Biochemist: The target is a LicD/FKTN/FKRP nucleotidyltransferase domain-containing protein from Mycoplasma, possibly just one domain of it: MKPIHKKLYKYFNQINDFYKERGLELLASAGTLLGAIRDGGIIEWDDDIDLEIKEDQEERFLEISKELEETFGWICYFHNPNDGYKFKDKKGNEIPIDIFVLRSAKEKISFLKKIKINLLLLKVLNKDSINSFRNKKIRLITKILKPIAHILIWGKKEYKDIFKEMQDKDSKYFAETSSLQMFKRTIIEKEKMKNFKEVKFGDTKIFVSDVAEERLEKSYGNWMKPEVWETHDNK

The starting design is a 75-residue minibinder: SEEEYREAERAFDRLDARWPRMPLAVLPAIAEFIAYLLEDYDGKEEEMDPGDARLYRRYRRYLARLRRLIARARR

Modelled complex:
């Protein structure tokens, strides 16, 4: 087992057990869900663990997170670009466990909304975020277009202005609404997210939705075949 | 929602008024962005609301115009 994965499992076990003991089930998301179902553990290339909660659990999550700070000294904080939460230890080091929130979301995104979301994103992205893009062509295009977005959209804008365009409080759908990509990958009827189960995750277990395979098919298509996913460092 | 479409159309008009004065290196970036915006809706125009479809067609025409301009500038 890679040293980084041994560390990831340790952090995961501590956090997962803490929330589980307090009645909150943290669901595997994204590459973590793929790893749990396909590989029985963390994917070889992964360097973090992605979990998710439903919007109606967010208040309870934050209550438990205060108790986590008291027990381990770990600070749970809101990370605006993800519309979700990250953890730091007392020294300020990142704990590589991310919590995303499934929000009540529109069924689909109109062309008008796609335009608006992308212009807002160009306006909101800061220099450090743009410089972190691994694709050099996308980095350059974004830098060129950002001034144009400032001309086209007036006023101060924040990440929450982007997220709202994908959300709908009266919908029968959940999605991660932090980006259009995550929206497309995660959108699902709320009815399908009622029941969870535990599956093997290395030498431990992780919660997944009862429709995990459907979710993976939506996200990755032919997810049963192993692929060498390039990390951000390889792009 | 009709106000949102008018806002999008005004944004288009502001861009259209400026592109003759933009550096030629900028036009390929705009073309790539518009192509990206359009790609999810190719072949789906009949499923769109009338305002959405009108906006989609306007952006398609604009992309074609930009590509002709870029091609001409490269000669």
């Amino acid at each position: 087992m890679k040293p980084i994965h041994k560390k990831l499992y340790k952090y995961f076990n501590q956090i997962n057990d803490f929330y589980k003991e307090r009645g909150l089930e943290l669901l595997a998301s994204a590459g973590t869900l793929l790893g749990a179902i396909r590989d029985g553990g963390i994917i070889e290339w992964d360097d973090d663990i992605d979990l998710e909660i439903k919007e109606d659990q967010e208040e309870r999550f934050l209550e438990i997170s205060k108790e986590l700070e008291e027990t381990f000294g770990w600070i749970c904080y809101f990370h605006n670009p993800n519309d979700g939460y990250k953890f730091k230890d007392k020294k300020g080091n990142e704990i590589p466990i991310d919590i995303f929130v499934l929000r009540s979301a529109k069924e689909k995104i109109s062309f008008l909304k796609k335009i608006k979301i992308n212009l807002l994103l160009l306006k909101v992205l800061n220099k450090d975020s743009i410089n972190s893009f691994r694709n050099k062509k996308i980095r350059l295009i974004t830098k060129i277009l950002k001034p144009i977005a400032h001309i086209l959209i007036w006023g101060k804008k924040e990440y929450k202005d982007i997220f709202k365009e994908m959300q709908d409080k009266d919908s029968k759908y959940f999605a991660e609404t932090s980006s259009l990509q995550m929206f497309k990958r995660t959108i699902i009827e709320k009815e399908k997210m009622k029941n969870f189960k535990e599956v093997k995750f290395g030498d431990t277990k992780i919660f997944v939705s009862d429709v995990a395979e459907e979710r993976l098919e939506k996200s990755y298509g032919n997810w049963m075949k192993p692929e060498v996913w390039e990390t951000h460092d390889n792009k | 929602s009709e106000e949102e479409y008018r806002e999008a159309e005004r944004a288009f008009d502001r861009l259209d008024a400026r592109w003759p004065r933009m550096p030629l290196a900028v036009l390929p970036a705009i073309a790539e962005f518009i192509a990206y915006l359009l790609e999810d809706y190719d072949g789906k125009e009949e499923e769109m609301d009338p305002g959405d479809a009108r906006l989609y067609r306007r952006y398609r025409r604009y992309l074609a115009r930009l590509r002709r301009l870029i091609a001409r500038a490269r000669r």

How does it sit?

Structural biologist: Its three helices meet a largely hydrophobic surface, including the target's Phe111, Leu112, Ile115 and Leu119 and a second stretch from Ile141 to Leu152. Acidic binder residues pair with nearby target lysines. All the structures and binding outcomes here come from computation rather than experiment.

Biochemist: Would p.Asp52Glu be a gain or a loss for binding?

Structural biologist: A predicted loss. In the binder's third helix, Asp52 rests against the target's Ser110 and Phe111 and hydrogen-bonds to the backbone of Phe111 and Leu112. Glutamate keeps both bonds but leaves Ser110, and binder residues Leu37, Met48 and Leu55 lose Phe111. The extra carbon may disturb the packing in this setting. The starting design remains the template, our best so far.

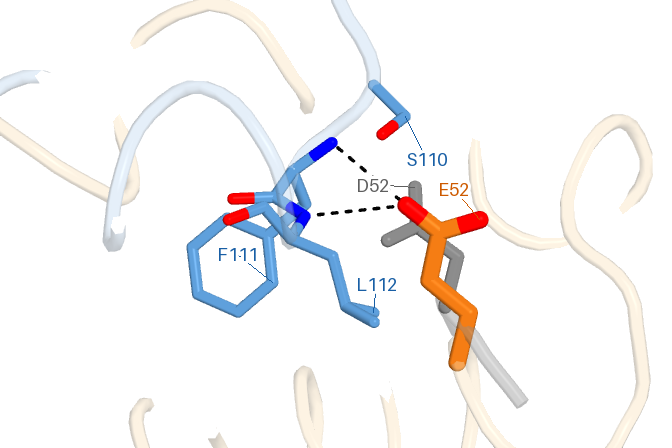
p.Asp52Glu beside the target's Ser110, Phe111 and Leu112, with the old side chain gray, the new one orange and target residues blue. Throughout, dashed lines are the polar contacts of just the one model drawn; the discussion ignores those that don't recur across predictions.

Biochemist: Is p.Ala11Arg likely to make the binder stickier?

Structural biologist: No, predicted binding is about the same. Ala11, in the first helix, touches the target's Leu152. Arginine adds a hydrogen bond to that residue's backbone and reaches Trp154, but the binder's Glu4 loses its salt bridge to target Lys113. The effects may cancel, and the template stays.

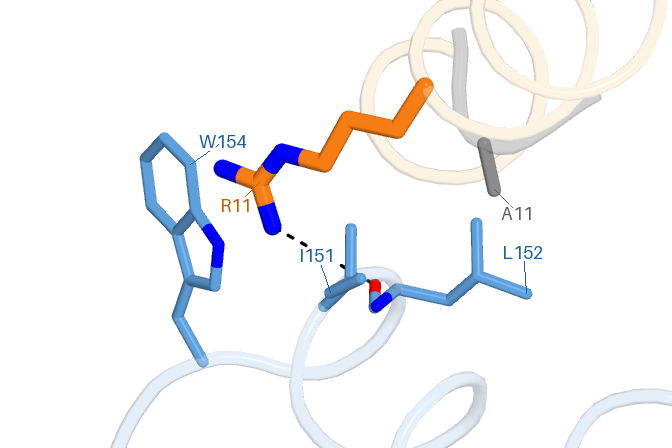
p.Ala11Arg with the target's Ile151, Leu152 and Trp154.

Biochemist: Would ordering p.Leu37Phe give me a better binder than I have now?

Structural biologist: No, a far worse one, by prediction. Leu37, in the second helix, nestles among the target's Phe111, Lys114, Ile115 and Asn118. With phenylalanine, the binder can't be placed reliably, so there are no new contacts to interpret. My guess is that the ring is too bulky for the space.

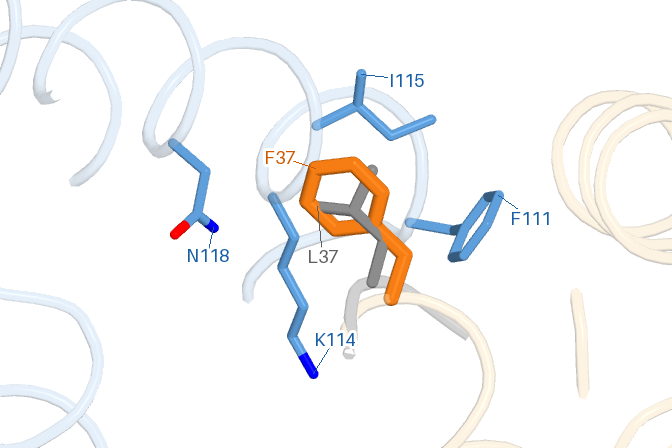
p.Leu37Phe with the target's Phe111, Lys114, Ile115 and Asn118.

Biochemist: Is p.Asp52Gln bad news for binding?

Structural biologist: Yes, predicted binding suffers badly. Glutamine still touches the target's Ser110 and Phe111, but of the two backbone hydrogen bonds it keeps only the one to Phe111. Binder residues Leu37 and Met48 also lose Phe111. Since glutamate is equally long and does less harm, the negative charge probably matters. That would make sense at the start of a target helix, where exposed backbone NH groups welcome a carboxylate.

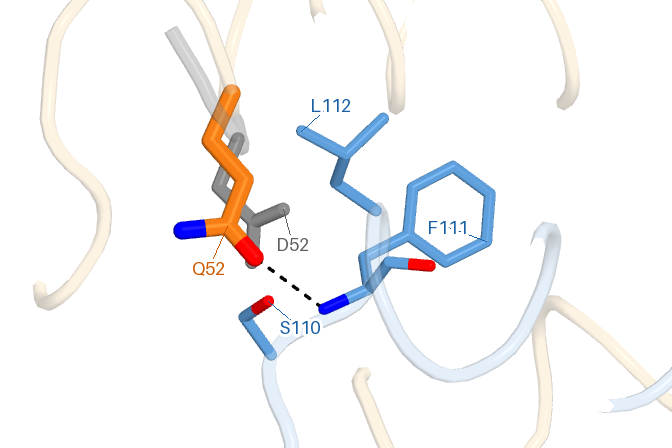
p.Asp52Gln with the target's Ser110, Phe111 and Leu112.

Biochemist: Does the p.Met22Ala variant lose affinity?

Structural biologist: No, computed affinity is preserved. Position 22 lies in a binder loop, and neither side chain keeps a steady hold on the target, which probably explains the tolerance. The salt bridge from binder Glu4 to target Lys113 disappears at no evident cost. We keep the template.

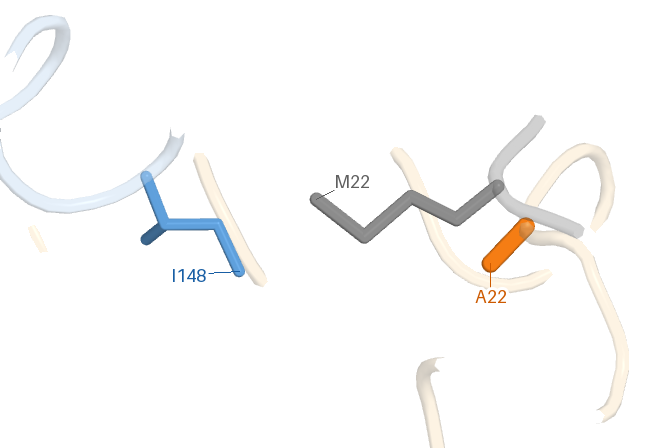
p.Met22Ala with the target's Ile148.

Biochemist: Is p.Phe33Gln predicted to bind less well than the template?

Structural biologist: Yes, weaker binding is predicted. From the second helix, Phe33 covers the target's Asn118, Leu119, Leu122 and Leu145, whereas glutamine reaches only Leu145. Binder Glu4 also loses its salt bridge to target Lys116. A flexible polar amide is presumably a poor substitute for a broad ring against three leucines.

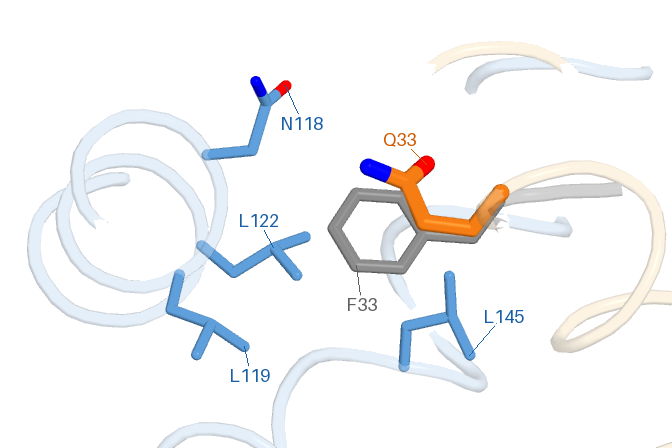
p.Phe33Gln with the target's Asn118, Leu119, Leu122 and Leu145.

Biochemist: Is p.Tyr56Phe a gain or a loss?

Structural biologist: A predicted gain, and this variant becomes the template. Both rings lie against the target's Phe111 from the third helix, and the only other difference is that binder Ala11 loses touch with target Leu152. The contacts don't explain the improvement. Possibly a ring without a hydroxyl is easier to bury in these nonpolar surroundings.

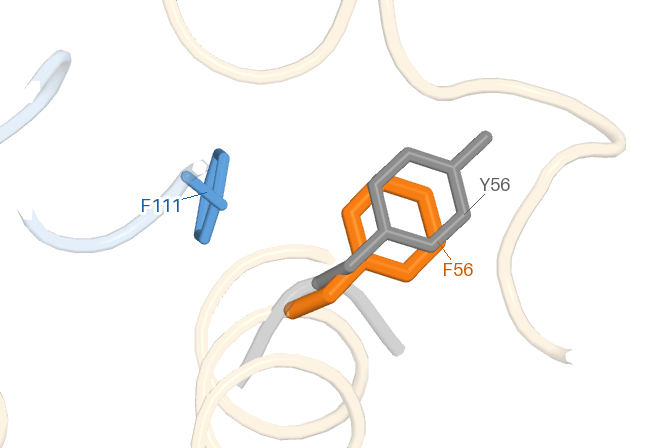
p.Tyr56Phe with the target's Phe111.

Biochemist: Is p.Asp40Gln likely to make it stickier?

Structural biologist: No, it is predicted to be far less sticky. Asp40, in the second helix, forms salt bridges with the target's Lys114 and Lys184. Neutral glutamine gives up both, leaving a backbone hydrogen bond with Lys114, and binder residues Tyr36 and Leu37 stop packing against that lysine. The binder's Asp42 picks up Lys184, apparently without making up the difference. I infer that the charge at 40 helps organize this whole patch.

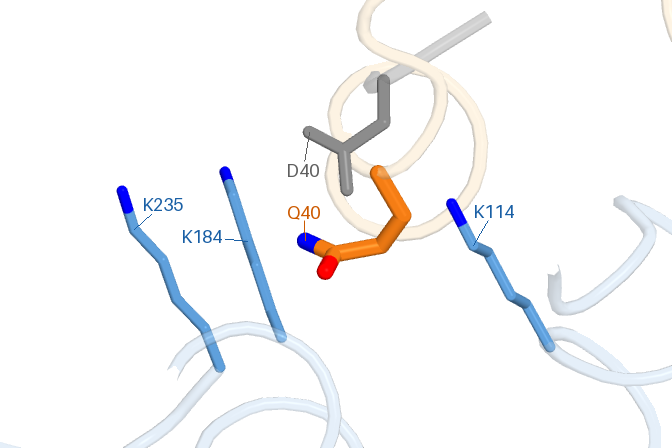
p.Asp40Gln with the target's Lys114, Lys184 and Lys235.

Biochemist: Would ordering p.Tyr36Phe get me a better binder?

Structural biologist: No, the prediction is a worse binder. In the template's second helix, Tyr36 lies against the target's Lys114 and Asn118, with a backbone hydrogen bond to Lys114. Phenylalanine keeps both interactions with the lysine but trades Asn118 for Trp229. The hydroxyl may suit this more polar spot, though the contacts don't establish that. The same swap can evidently go either way, depending on position.

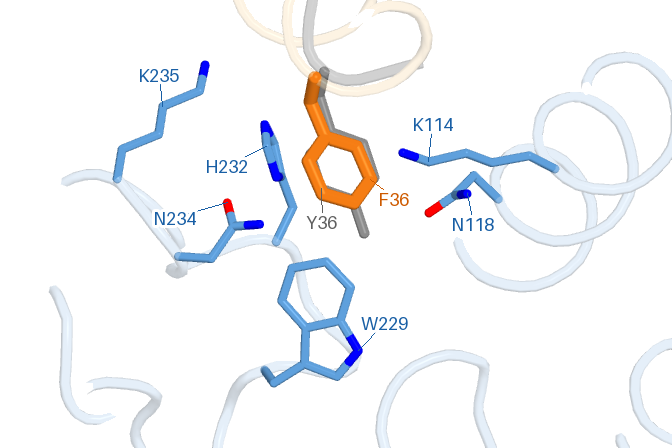
p.Tyr36Phe with target residues including Lys114, Asn118 and Trp229.

Biochemist: Is p.Leu37Val bad news?

Structural biologist: Yes, modelled binding falls sharply. Valine keeps leucine's contacts with the target's Phe111 and Ile115 but loses Lys114 and Asn118. Shorter, and branched right next to the backbone, it probably can't span the site.

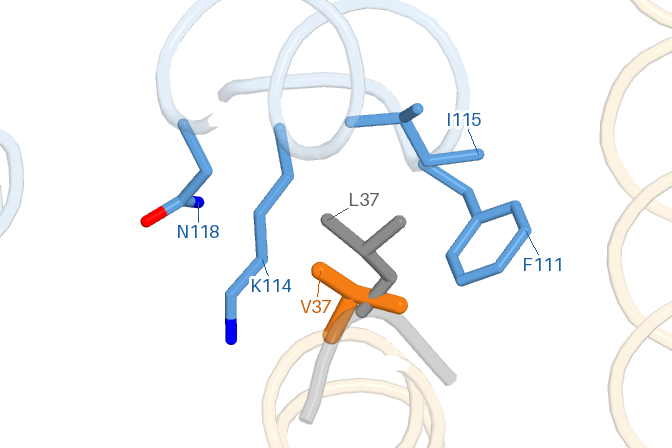
p.Leu37Val with the target's Phe111, Lys114, Ile115 and Asn118.

Biochemist: Does p.Leu37Ile lose affinity?

Structural biologist: Yes, a great deal of predicted affinity is lost. Like valine, isoleucine touches the target's Phe111 and Ile115 and misses Lys114 and Asn118. It matches leucine in size and is similarly hydrophobic, so shape is the likely issue. Leucine branches one carbon farther out, and also sits more comfortably in a helix.

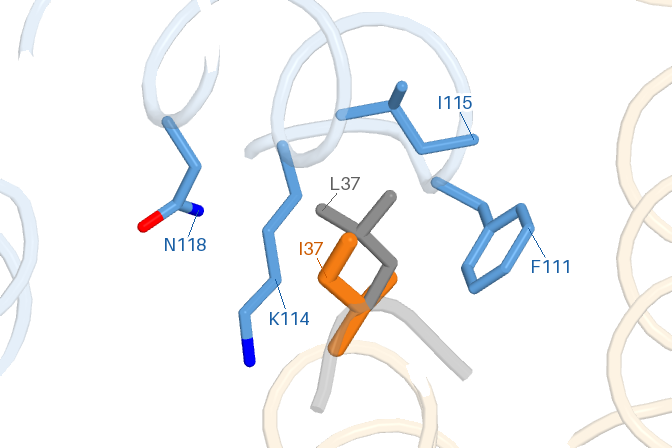
p.Leu37Ile with the target's Phe111, Lys114, Ile115 and Asn118.

Biochemist: Is p.Leu37His expected to bind less well than the template?

Structural biologist: Yes, weaker binding is expected, though the predicted drop is smaller than for the other replacements here. Histidine keeps the target's Lys114, Ile115 and Asn118, adding a hydrogen bond to Asn118, but loses Phe111. Binder Tyr41 gains a hydrogen bond to target Lys114, while Tyr36 lets go of that lysine and Asp40 loses target Lys184. Histidine branches where leucine does and is smaller than phenylalanine, which may allow a partial fit.

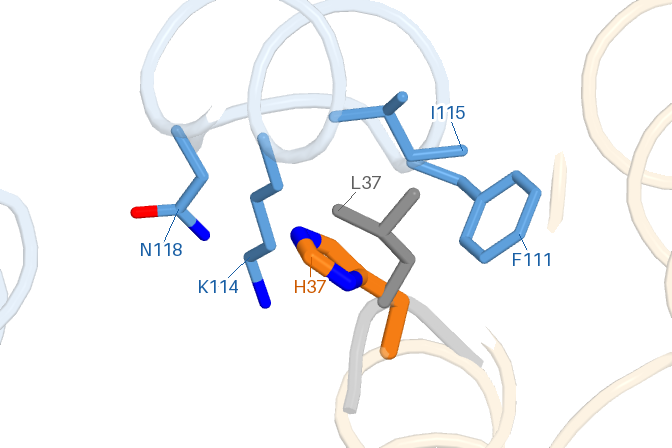
p.Leu37His with the target's Phe111, Lys114, Ile115 and Asn118.

Biochemist: Would p.Leu55Met be a gain or a loss?

Structural biologist: A loss, as computed. Leu55, in the third helix, meets the target's Phe111, Leu112 and Ile115 together. Methionine misses Ile115, and the salt bridge from binder Glu4 to target Lys116 goes too. A forked side chain seems to fill this corner better than a flexible, unbranched one.

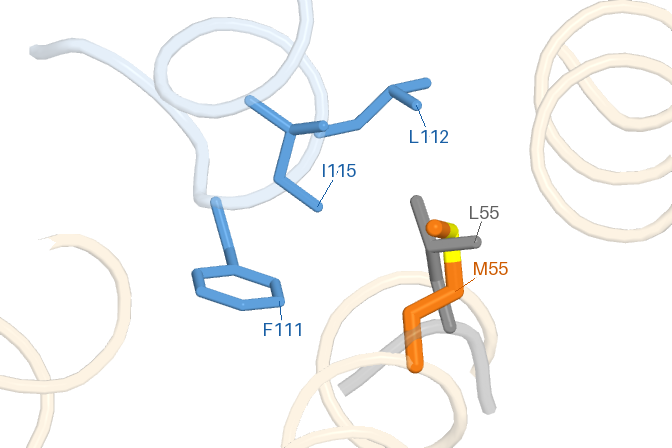
p.Leu55Met with the target's Phe111, Leu112 and Ile115.

Biochemist: Is p.Glu4Tyr likely to make the binder stickier?

Structural biologist: No, less sticky in the prediction. Early in the first helix, Glu4 touches the target's Leu112 and pairs with Lys113 and Lys116, though it also sits near the like-charged Glu165. Tyrosine keeps only the Leu112 contact. Giving up both salt bridges apparently costs more than relieving the repulsion saves.

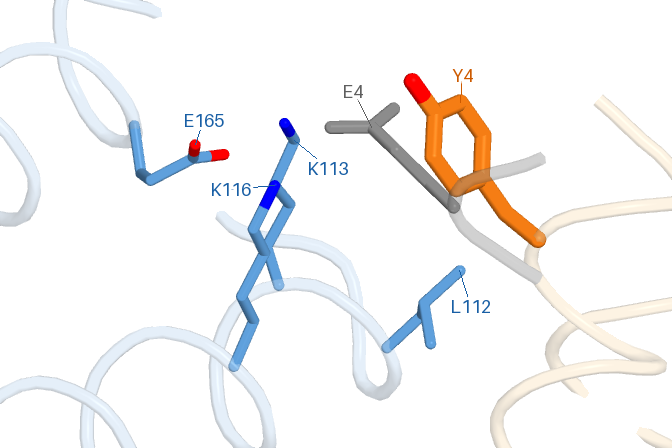
p.Glu4Tyr with the target's Leu112, Lys113, Lys116 and Glu165.

Biochemist: Would ordering p.Ala8Met give me a better binder?

Structural biologist: Yes, a better binder is predicted. Ala8, in the first helix, only grazes the target's Leu112 and Ile115. Methionine settles against both and extends to Lys116 and Leu119, with no contacts lost elsewhere. Its long, pliable side chain probably fills a mostly hydrophobic gap. This variant, carrying Met8 and Phe56, becomes the template.

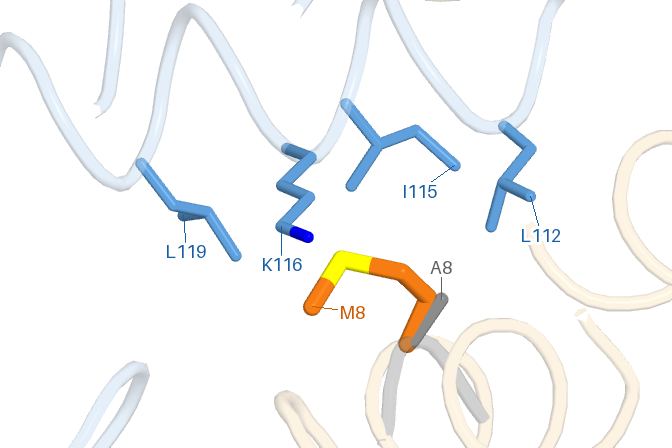
p.Ala8Met with the target's Leu112, Ile115, Lys116 and Leu119.

Biochemist: Is p.Phe12Ala bad news for binding?

Structural biologist: Yes, predicted binding suffers. Phe12, one turn along from Met8, leans on the target's Leu152, while alanine makes no lasting contact. The binder's Leu15 also loses target Ile148 and Ile151, so the ring may support its neighbor's packing as well as its own.

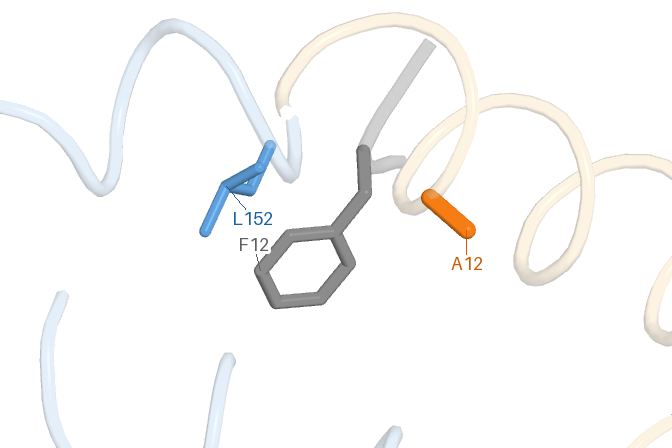
p.Phe12Ala with the target's Leu152.

Biochemist: On the current template, does p.Asp52Glu lose affinity?

Structural biologist: No, predicted affinity is roughly preserved, so the template stays. Glutamate keeps its packing and backbone hydrogen bond with the target's Phe111, but loses Ser110 and the bond to Leu112. Binder Leu37 drops a backbone hydrogen bond with target Lys114, while Ala11 and Phe12 gain contacts with target Leu152 and Leu119, respectively. Those may compensate. This change is a predicted loss on the starting design, so its cost seems to depend on context.

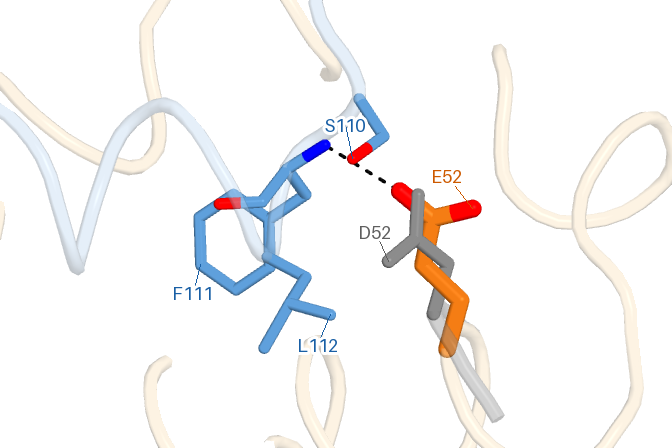
p.Asp52Glu on the current template, with the target's Ser110, Phe111 and Leu112.

Biochemist: Which design comes out best overall?

Structural biologist: The one carrying p.Ala8Met and p.Tyr56Phe. It is predicted to bind far better than the start, and its interface is modelled with confidence: SEEEYREMERAFDRLDARWPRMPLAVLPAIAEFIAYLLEDYDGKEEEMDPGDARLFRRYRRYLARLRRLIARARR

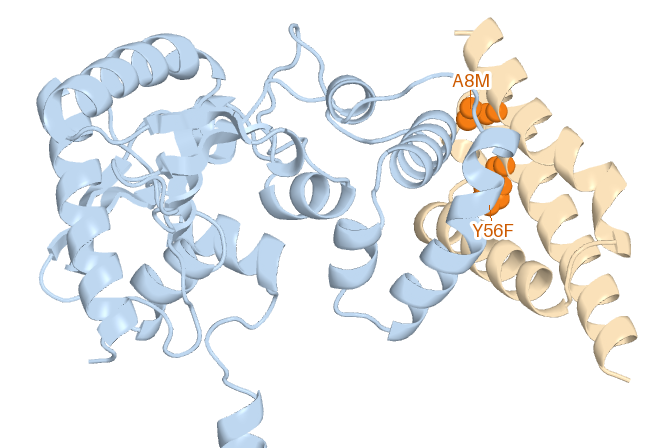
The final complex, with the target pale blue, the binder pale orange and the side chains that differ from the start as orange spheres.

Biochemist: So what does this target want from a binder?

Structural biologist: The predictions favor closely fitted hydrophobic side chains over the target's Phe111, Leu112, Ile115 and Leu119. On the binder, that means leucine at 37 and 55, phenylalanine at 33 and 56, and methionine at 8, with Phe12 reaching across to the target's Leu152. Tyrosine is preferred to phenylalanine at 36, beside target Lys114 and Asn118.

Around that core, they favor acidic binder residues: Asp40 for the target's Lys114 and Lys184, Glu4 for Lys113 and Lys116, and Asp52 for the backbone of Phe111 and Leu112, where glutamate at best breaks even. Binder positions 11 and 22 tolerate the changes tried, without benefit.

They argue against removing those negative charges, giving up the rings at 12 and 33, or swapping Leu55 for methionine. Leu37 looks especially hard to replace, since even isoleucine carries a large predicted cost.